User: This nanobody is designed against a secreted protein from Nonomuraea. How does it sit?

Target: MQTTWRRIQAGAAAVGAAAAITFGVPAEAQAAVGWLHFSGHDSVLDPPKGCHRMWAPEMTVVNNTDATVSFYGDVECFTNATAIIHSGKQGPVRKLTQSYLVWR

Starting nanobody: QVQLQESGGGLVQTGGSLRLSCKASGRTFSIDIMAWSRQAPGKQREFVASIFTDDGSTYYSGSVKGRFTVSRDNAKETVYLQMNDLKPEDSAVYYCAAAILVEDDDDAEQTQYWGRGTQVTVSS

Co-folded model of the target and the binder:
């Protein structure tokens, strides 16, 4: 059966790590590829596309993924990004972060 | 350049259902994400659900997961929020949002648009 380039399920992503499902039909992961590093917080490998919650005062972010990531002072991932870190770049997020968006 | 108009709000009893609609108009071809947020009196506005326009991927807040479903009709430039098993704590003004990401090799910029909101009231 098709394994990696056909979407079988939508809307399954959760904040944080998802358990791998090894039975039958594998879940299609909608995720950036690579490492997202936050000073003072655990790094995230292959962060899922979409909105993620976190609580972080000022930090440095290293975006070693293939997706743009944007940071927000609210929990909505839409109201006035406080920083946008392009694929392969790094930079400060100088305001409180309550959410970040992985664009893909 | 993008205008969003919500509809479908109203009064419903606990356990009931509502479907919200949001029609986008203007330069809609560049929208990357459509989303729903809500704000109750005295509370911070919070994310509810989003859908990516390229592949239809959906994302939900923990408080609504399993009860709400976001969907999009690409031909009509309309996004929907089906709300089931409504609770009093779901009472809020619900806002539709659209986001556009403009990228080049070196940087990116986000533009977002918001609707006026539609009131949802869930009675005990």
């Amino acid at each position: 059966m098709q394994t990696t380039w056909r979407r079988i399920q939508a809307g399954a992503a959760a904040v944080g790590a998802a358990a791998a499902i090894t039975f039958g039909v594998p879940a299609e992961a909608q995720a950036a590829v690579g490492w997202l590093h936050f000073s003072g917080h655990d790094s995230v490998l292959d962060p899922p596309k979409g909105c993620h919650r976190m609580w972080a005062p000022e930090m440095t972010v290293v975006n070693n993924t293939d997706a743009t990531v944007s940071f927000y002072g609210d929990v909505e991932c839409f109201t006035n990004a406080t920083a946008i870190i392009h694929s392969g770049k790094q930079g400060p997020v100088r305001k409180l972060t309550q959410s970040y968006l992985v664009w893909r | 350049q993008v205008q969003l108009q919500e509809s479908g709000g109203g009064l419903v009893q606990t356990g009931g259902s509502l479907r919200l609609s949001c029609k986008a108009s203007g330069r809609t071809f560049s929208i990357d994400i459509m989303a729903w947020s809500r704000q109750a009196p005295g509370k911070q506005r919070e994310f509810v659900a989003s859908i990516f326009t390229d592949d239809g991927s959906t994302y939900y807040s923990g408080s609504v997961k399993g009860r709400f479903t976001v969907s999009r009709d690409n031909a009509k430039e309309t996004v929907y929020l089906q709300m089931n098993d409504l609770k009093p704590e779901d009472s809020a003004v619900y806002y539709c949002a659209a986001a556009i990401l403009v990228e080049d090799d070196d940087d990116a910029e986000q533009t977002q648009y918001w609707g006026r909101g539609t009131q949802v009231t869930v009675s005990s």

Expert: The structures and binding effects here are all computed, not measured. Numbering runs sequentially along each chain, without an antibody scheme.

Binder A35, A99, Q112 and W114 surround target F78, while D32, I33, F52, L101 and Q110 gather on target W103. In CDR2, D54 and D55 form salt bridges with target K49, and CDR3 reaches target T68 and H86.

User: In CDR2, F52 rests on target K49, G50 and W103. What happens to affinity with F52L?

Expert: Predicted affinity falls, and no reliable pose emerges. Leucine probably cannot replace the ring's broad, flat surface.

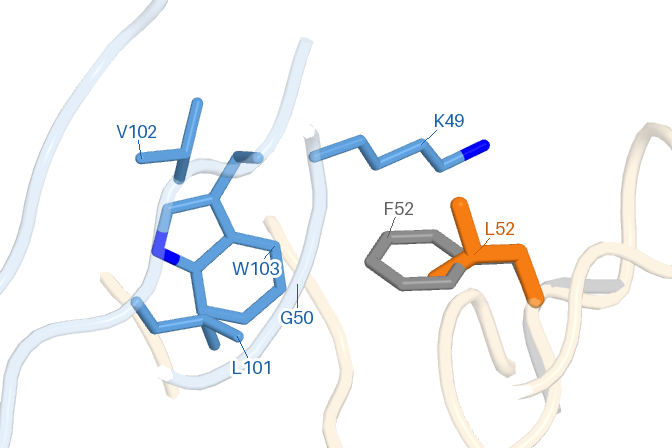
F52L overlaid on the parent's pose near target K49, G50 and W103, with the old side chain gray, the new orange and the target blue. In every panel, a dashed line is a polar contact in that particular model; the text goes by what most predictions agree on, which may be fewer bonds.

User: CDR1's D32 and CDR3's Q110 touch target W103, and Q110 hydrogen-bonds to target Y72. Is complex formation favoured by D32N/Q110M?

Expert: Strongly favoured in the predictions, making this the parent. The pose shifts, with both new residues against W103. M110 gives up the Y72 bond but lies against target W5 and bonds to its backbone. Binder D107 pairs with target R7, and A108 meets target T68. Methionine plausibly suits the tryptophans, though this pair cannot assign credit.

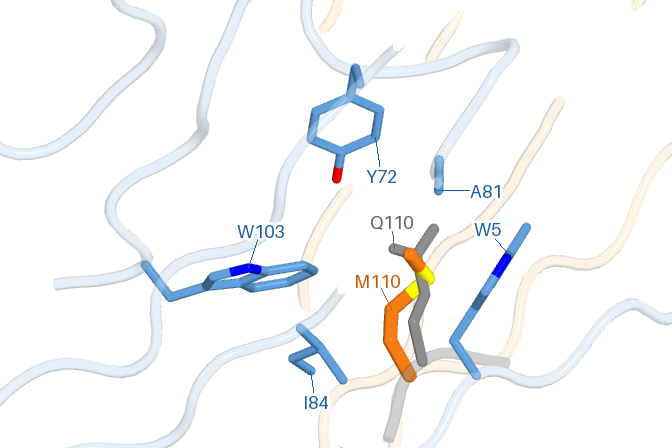
Q110M in the new pose, near target W5, Y72 and W103.

User: I33 contacts target F78 and W103, and D104's backbone bonds to target H86. Where does I33V/D104G stand?

Expert: Behind the parent in predicted binding. Those contacts survive, but the pose moves and D107 loses some contact with target R7. A smaller side chain or a looser loop could be responsible.

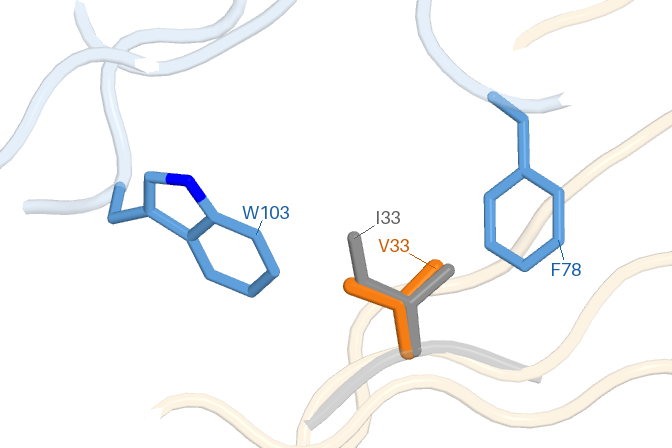
I33V in the new pose, beside target F78 and W103.

User: F52 now touches target K49 and the target's L101. Does F52A reduce affinity?

Expert: Yes, predicted affinity drops sharply, with no dependable pose. Removing the ring probably leaves a gap.

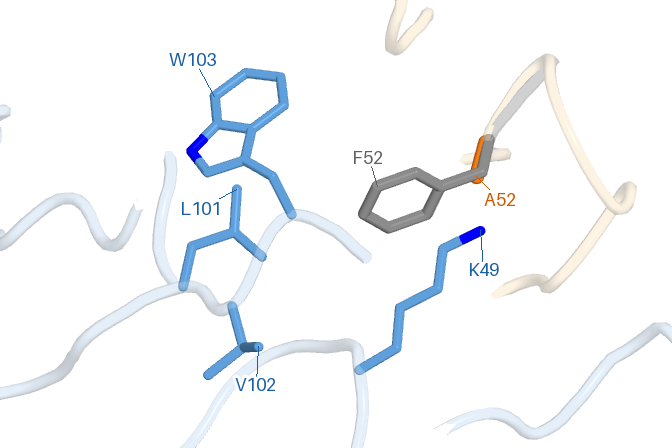
F52A overlaid on the parent's pose, near target K49 and L101.

User: In CDR3, D106 grazes target H86 and K89. Q112 lies against target W5 and F78 and bonds to the backbones of target T3 and F78. What would you anticipate from D106G/Q112Y?

Expert: A steep predicted decline, with placement uncertain. Q112 has more contacts to lose, but either change could be responsible.

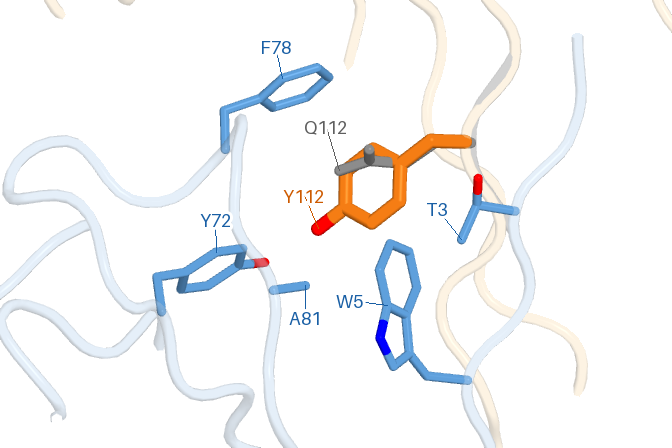
Q112Y overlaid on the parent's pose, near target T3, W5 and F78.

User: Binder L101, in CDR3, sits against target T68 and W103. What happens with L101G/D106R, which also changes that lightly touching aspartate?

Expert: Predicted affinity falls a long way, and no clear pose forms. Glycine removes a hydrophobic contact, while arginine brings positive charge near target K89. Both could hurt.

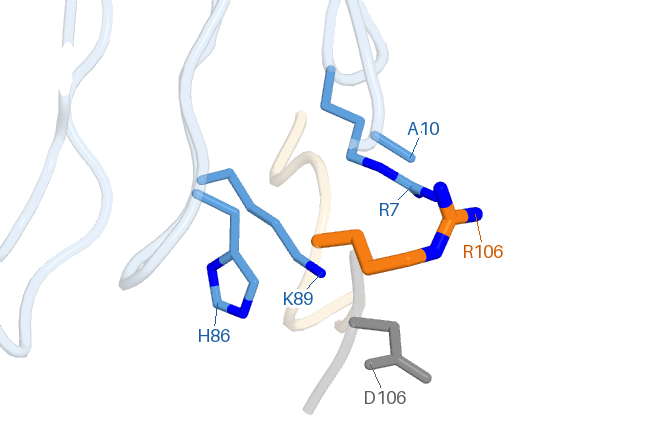
D106R overlaid on the parent's pose, near target R7, H86 and K89.

User: D105 also just brushes target H86 and K89. Is complex formation favoured by D105S/Q112L, which again replaces the glutamine on target F78?

Expert: Heavily disfavoured in the modelling, with no trustworthy pose. Leucine's side chain cannot hydrogen-bond, which may matter, although the serine's effect is not separated.

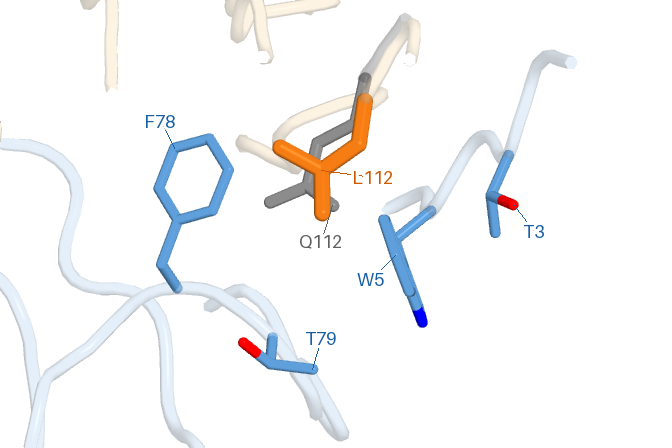
Q112L overlaid on the parent's pose, near target W5 and F78.

User: Back at the leucine on target T68 and W103, where does L101M stand?

Expert: Behind the parent in predicted binding. Methionine keeps W103 and trades T68 for the target's L101. Binder D54 and D55 gain salt bridges to target R104, and E103 bonds to target H86, but N32 and I33 leave W103, and F52 leaves target K49. The polar gains apparently cannot repay that lost packing.

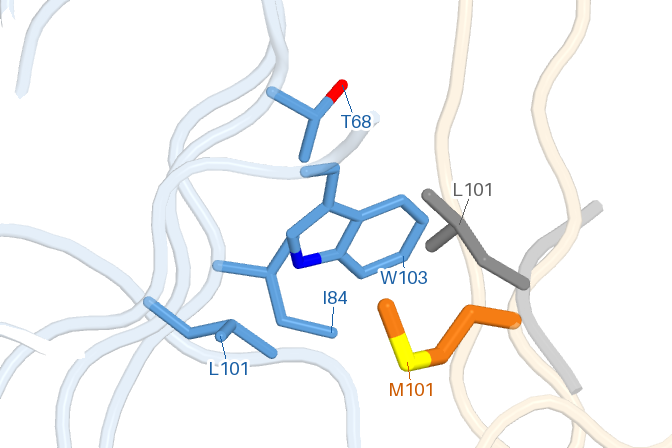
Binder L101M among target T68, L101 and W103.

User: M110 contacts target W5 and W103. Does reverting it with M110Q reduce affinity?

Expert: Yes, greatly, by prediction. Glutamine keeps W103 and recovers its bond to target Y72, but the W5 contacts go, as do D107's with target R7 and A108's with target I84. Since N32 stays, this isolates methionine's contribution. A nonpolar side chain seems worth more here than the hydrogen bond.

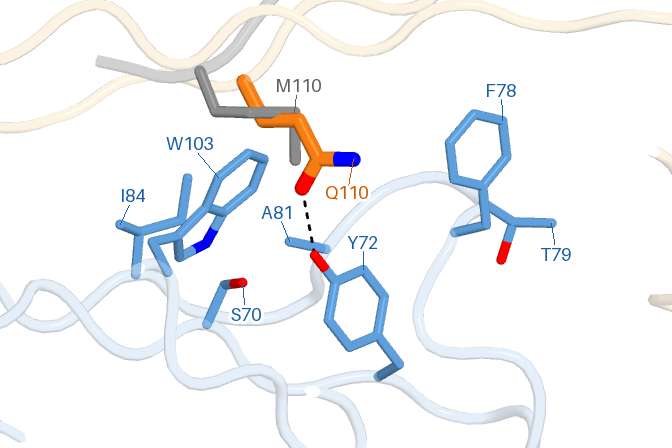
M110Q near target Y72, I84 and W103.

User: F52 neighbours target K49, a positive residue. What would you anticipate from F52E?

Expert: A large predicted decline, without a settled pose. With leucine and alanine also behind, the position seems to need aromatic packing, which an opposite charge does not replace.

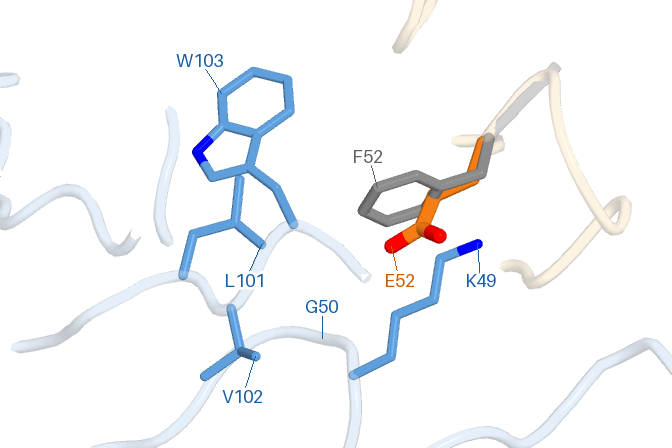
F52E overlaid on the parent's pose, near target K49 and W103.

User: What happens to affinity if L101Y puts a ring in the leucine's place against target T68 and W103?

Expert: It is predicted to plunge, and the pose is unresolved. Tyrosine may be too bulky, and since methionine also loses ground, leucine's shape probably matters.

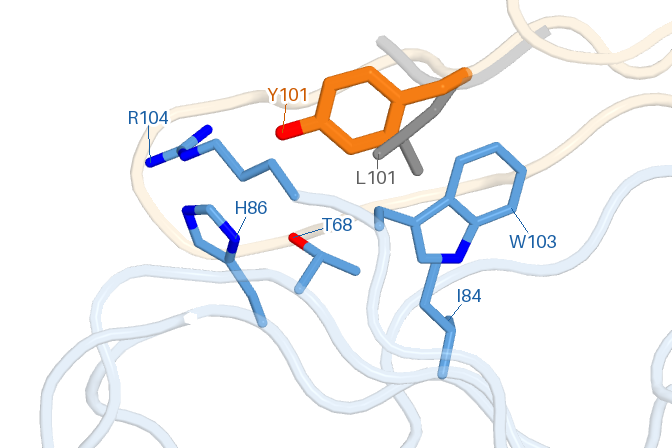
Binder L101Y overlaid on the parent's pose, near target T68 and W103.

User: E109 touches target T4, and Q112 target T3, W5 and F78. Is complex formation favoured by E109R/Q112D?

Expert: Strongly disfavoured, as modelled, with no credible pose. Aspartate may be too short for glutamine's bond to F78, but the charge reversal at 109 could also contribute.

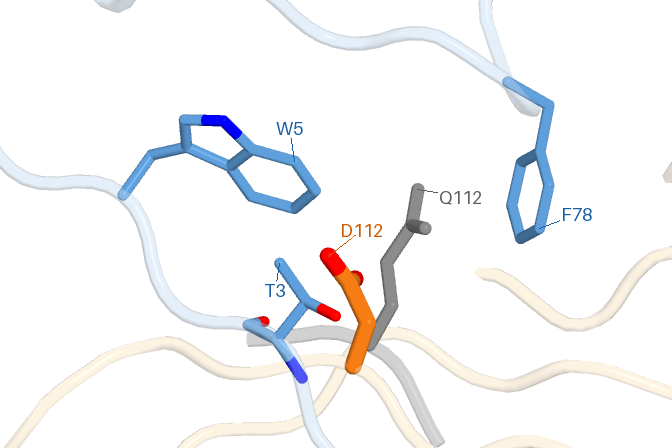
Q112D overlaid on the parent's pose, near target T3, W5 and F78.

User: Q112 lies between two target aromatics, W5 and F78. Where does Q112F alone stand?

Expert: Far behind in predicted binding, with no reliable placement. This isolates position 112. All four replacements tried fit a need for glutamine's length and amide, probably to bond with F78's backbone.

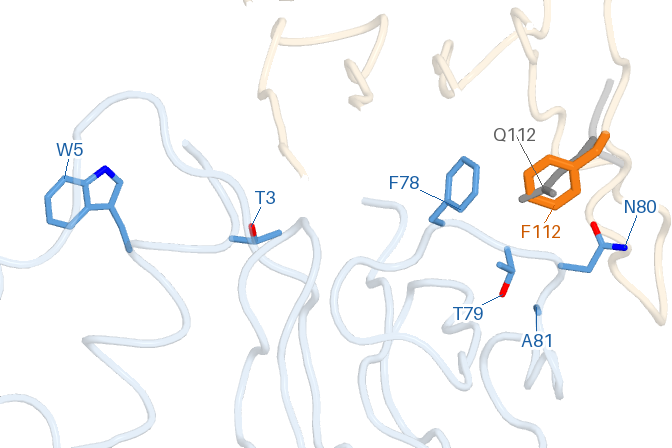
Q112F near target T3, W5 and F78.

User: In CDR2, Y59 rests on target G50. Does Y59R reduce affinity?

Expert: No, it raises predicted affinity and becomes the parent. Arginine lies against target C51 and E76, forming a salt bridge with E76 and a hydrogen bond to its backbone. These likely outweigh F52's lost contact with the target's L101.

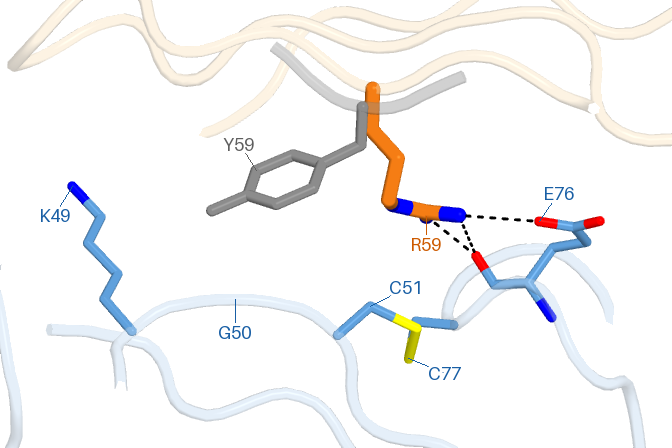
Y59R near target G50, C51 and E76.

User: In CDR3, E103 bonds to target T68 and touches target H86, while A108 nestles against T68, I84 and H86. What would you anticipate from E103Y/A108Q?

Expert: A severe predicted decline, leaving no convincing pose. Both side chains grow, so crowding is plausible, as is loss of the T68 bond.

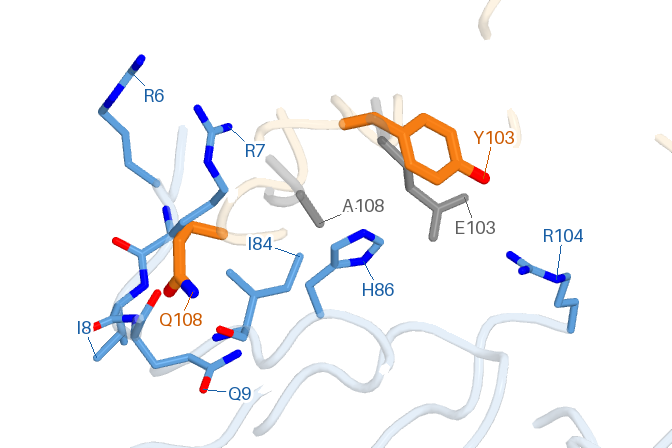
E103Y/A108Q overlaid on the parent's pose, near target R7, I84 and H86.

User: R59 holds target E76, and D107 now only skims target H86. What happens with R59Y/D107E?

Expert: Predicted affinity falls. E107 makes a salt bridge with target R7, but Y59 keeps only target C51. The new bridge apparently does not make up for losing E76.

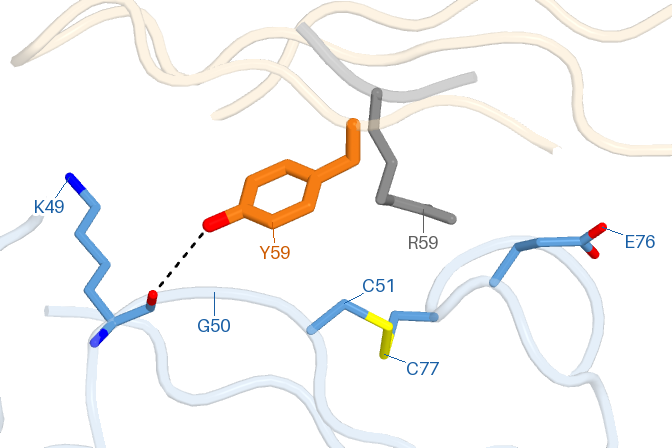
R59Y near target C51 and E76.

User: R59K keeps the positive charge facing target E76. Is complex formation favoured?

Expert: It is predicted to be strongly disfavoured. Lysine loses E76 and scarcely reaches target C51. Charge alone seems insufficient: arginine's longer, forked end can engage side chain and backbone together.

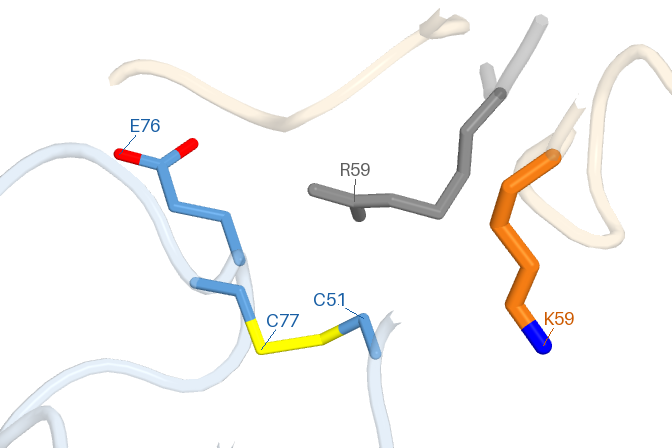
R59K near target C51, E76 and C77.

User: Where does E103P stand, replacing the glutamate on target T68 and H86?

Expert: Far behind in predicted binding, with no dependable pose. Proline cannot make glutamate's hydrogen bond and may also distort CDR3.

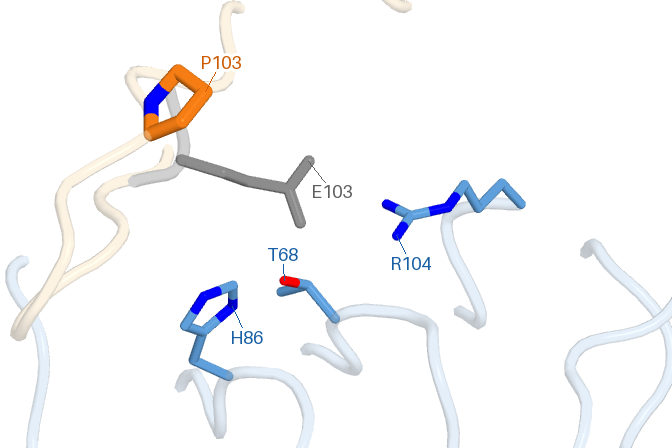
E103P overlaid on the parent's pose, near target T68, H86 and R104.

User: Which design is best overall, and what does this target want?

Expert: The best carries D32N/Y59R/Q110M, with a confidently modelled interface and far better predicted binding than the start.

Its sequence: QVQLQESGGGLVQTGGSLRLSCKASGRTFSINIMAWSRQAPGKQREFVASIFTDDGSTRYSGSVKGRFTVSRDNAKETVYLQMNDLKPEDSAVYYCAAAILVEDDDDAEMTQYWGRGTQVTVSS

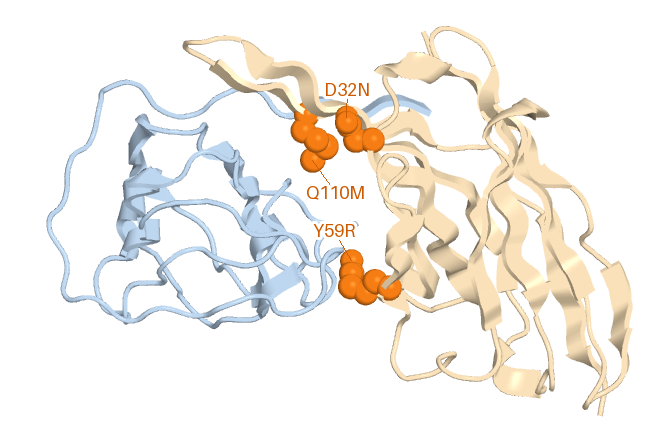
The final complex, target pale blue and binder pale orange, with changed side chains as orange spheres.

The predictions favour nonpolar packing on target W103 from binder I33, L101 and M110, with leucine's shape at 101 and methionine over glutamine at 110. N32 also touches W103, but its own benefit is unestablished. Target F78 sits among binder A35, F47, A97, A99 and W114, with glutamine favoured at 112 to bond to its backbone.

Around these, the predictions favour phenylalanine at 52 against target K49, which D54 and D55 pair with, and arginine at 59 for target E76. Binder E103 and the small A108 cover target T68 and H86. Contacts with target W5 and R7 are absent from the final interface, so they look less dependable.

Avoid removing the ring at 52, swapping L101 for methionine or tyrosine, or placing phenylalanine at 112, proline at 103 or lysine at 59. Extra salt bridges do not guarantee better predicted binding when established contacts are lost.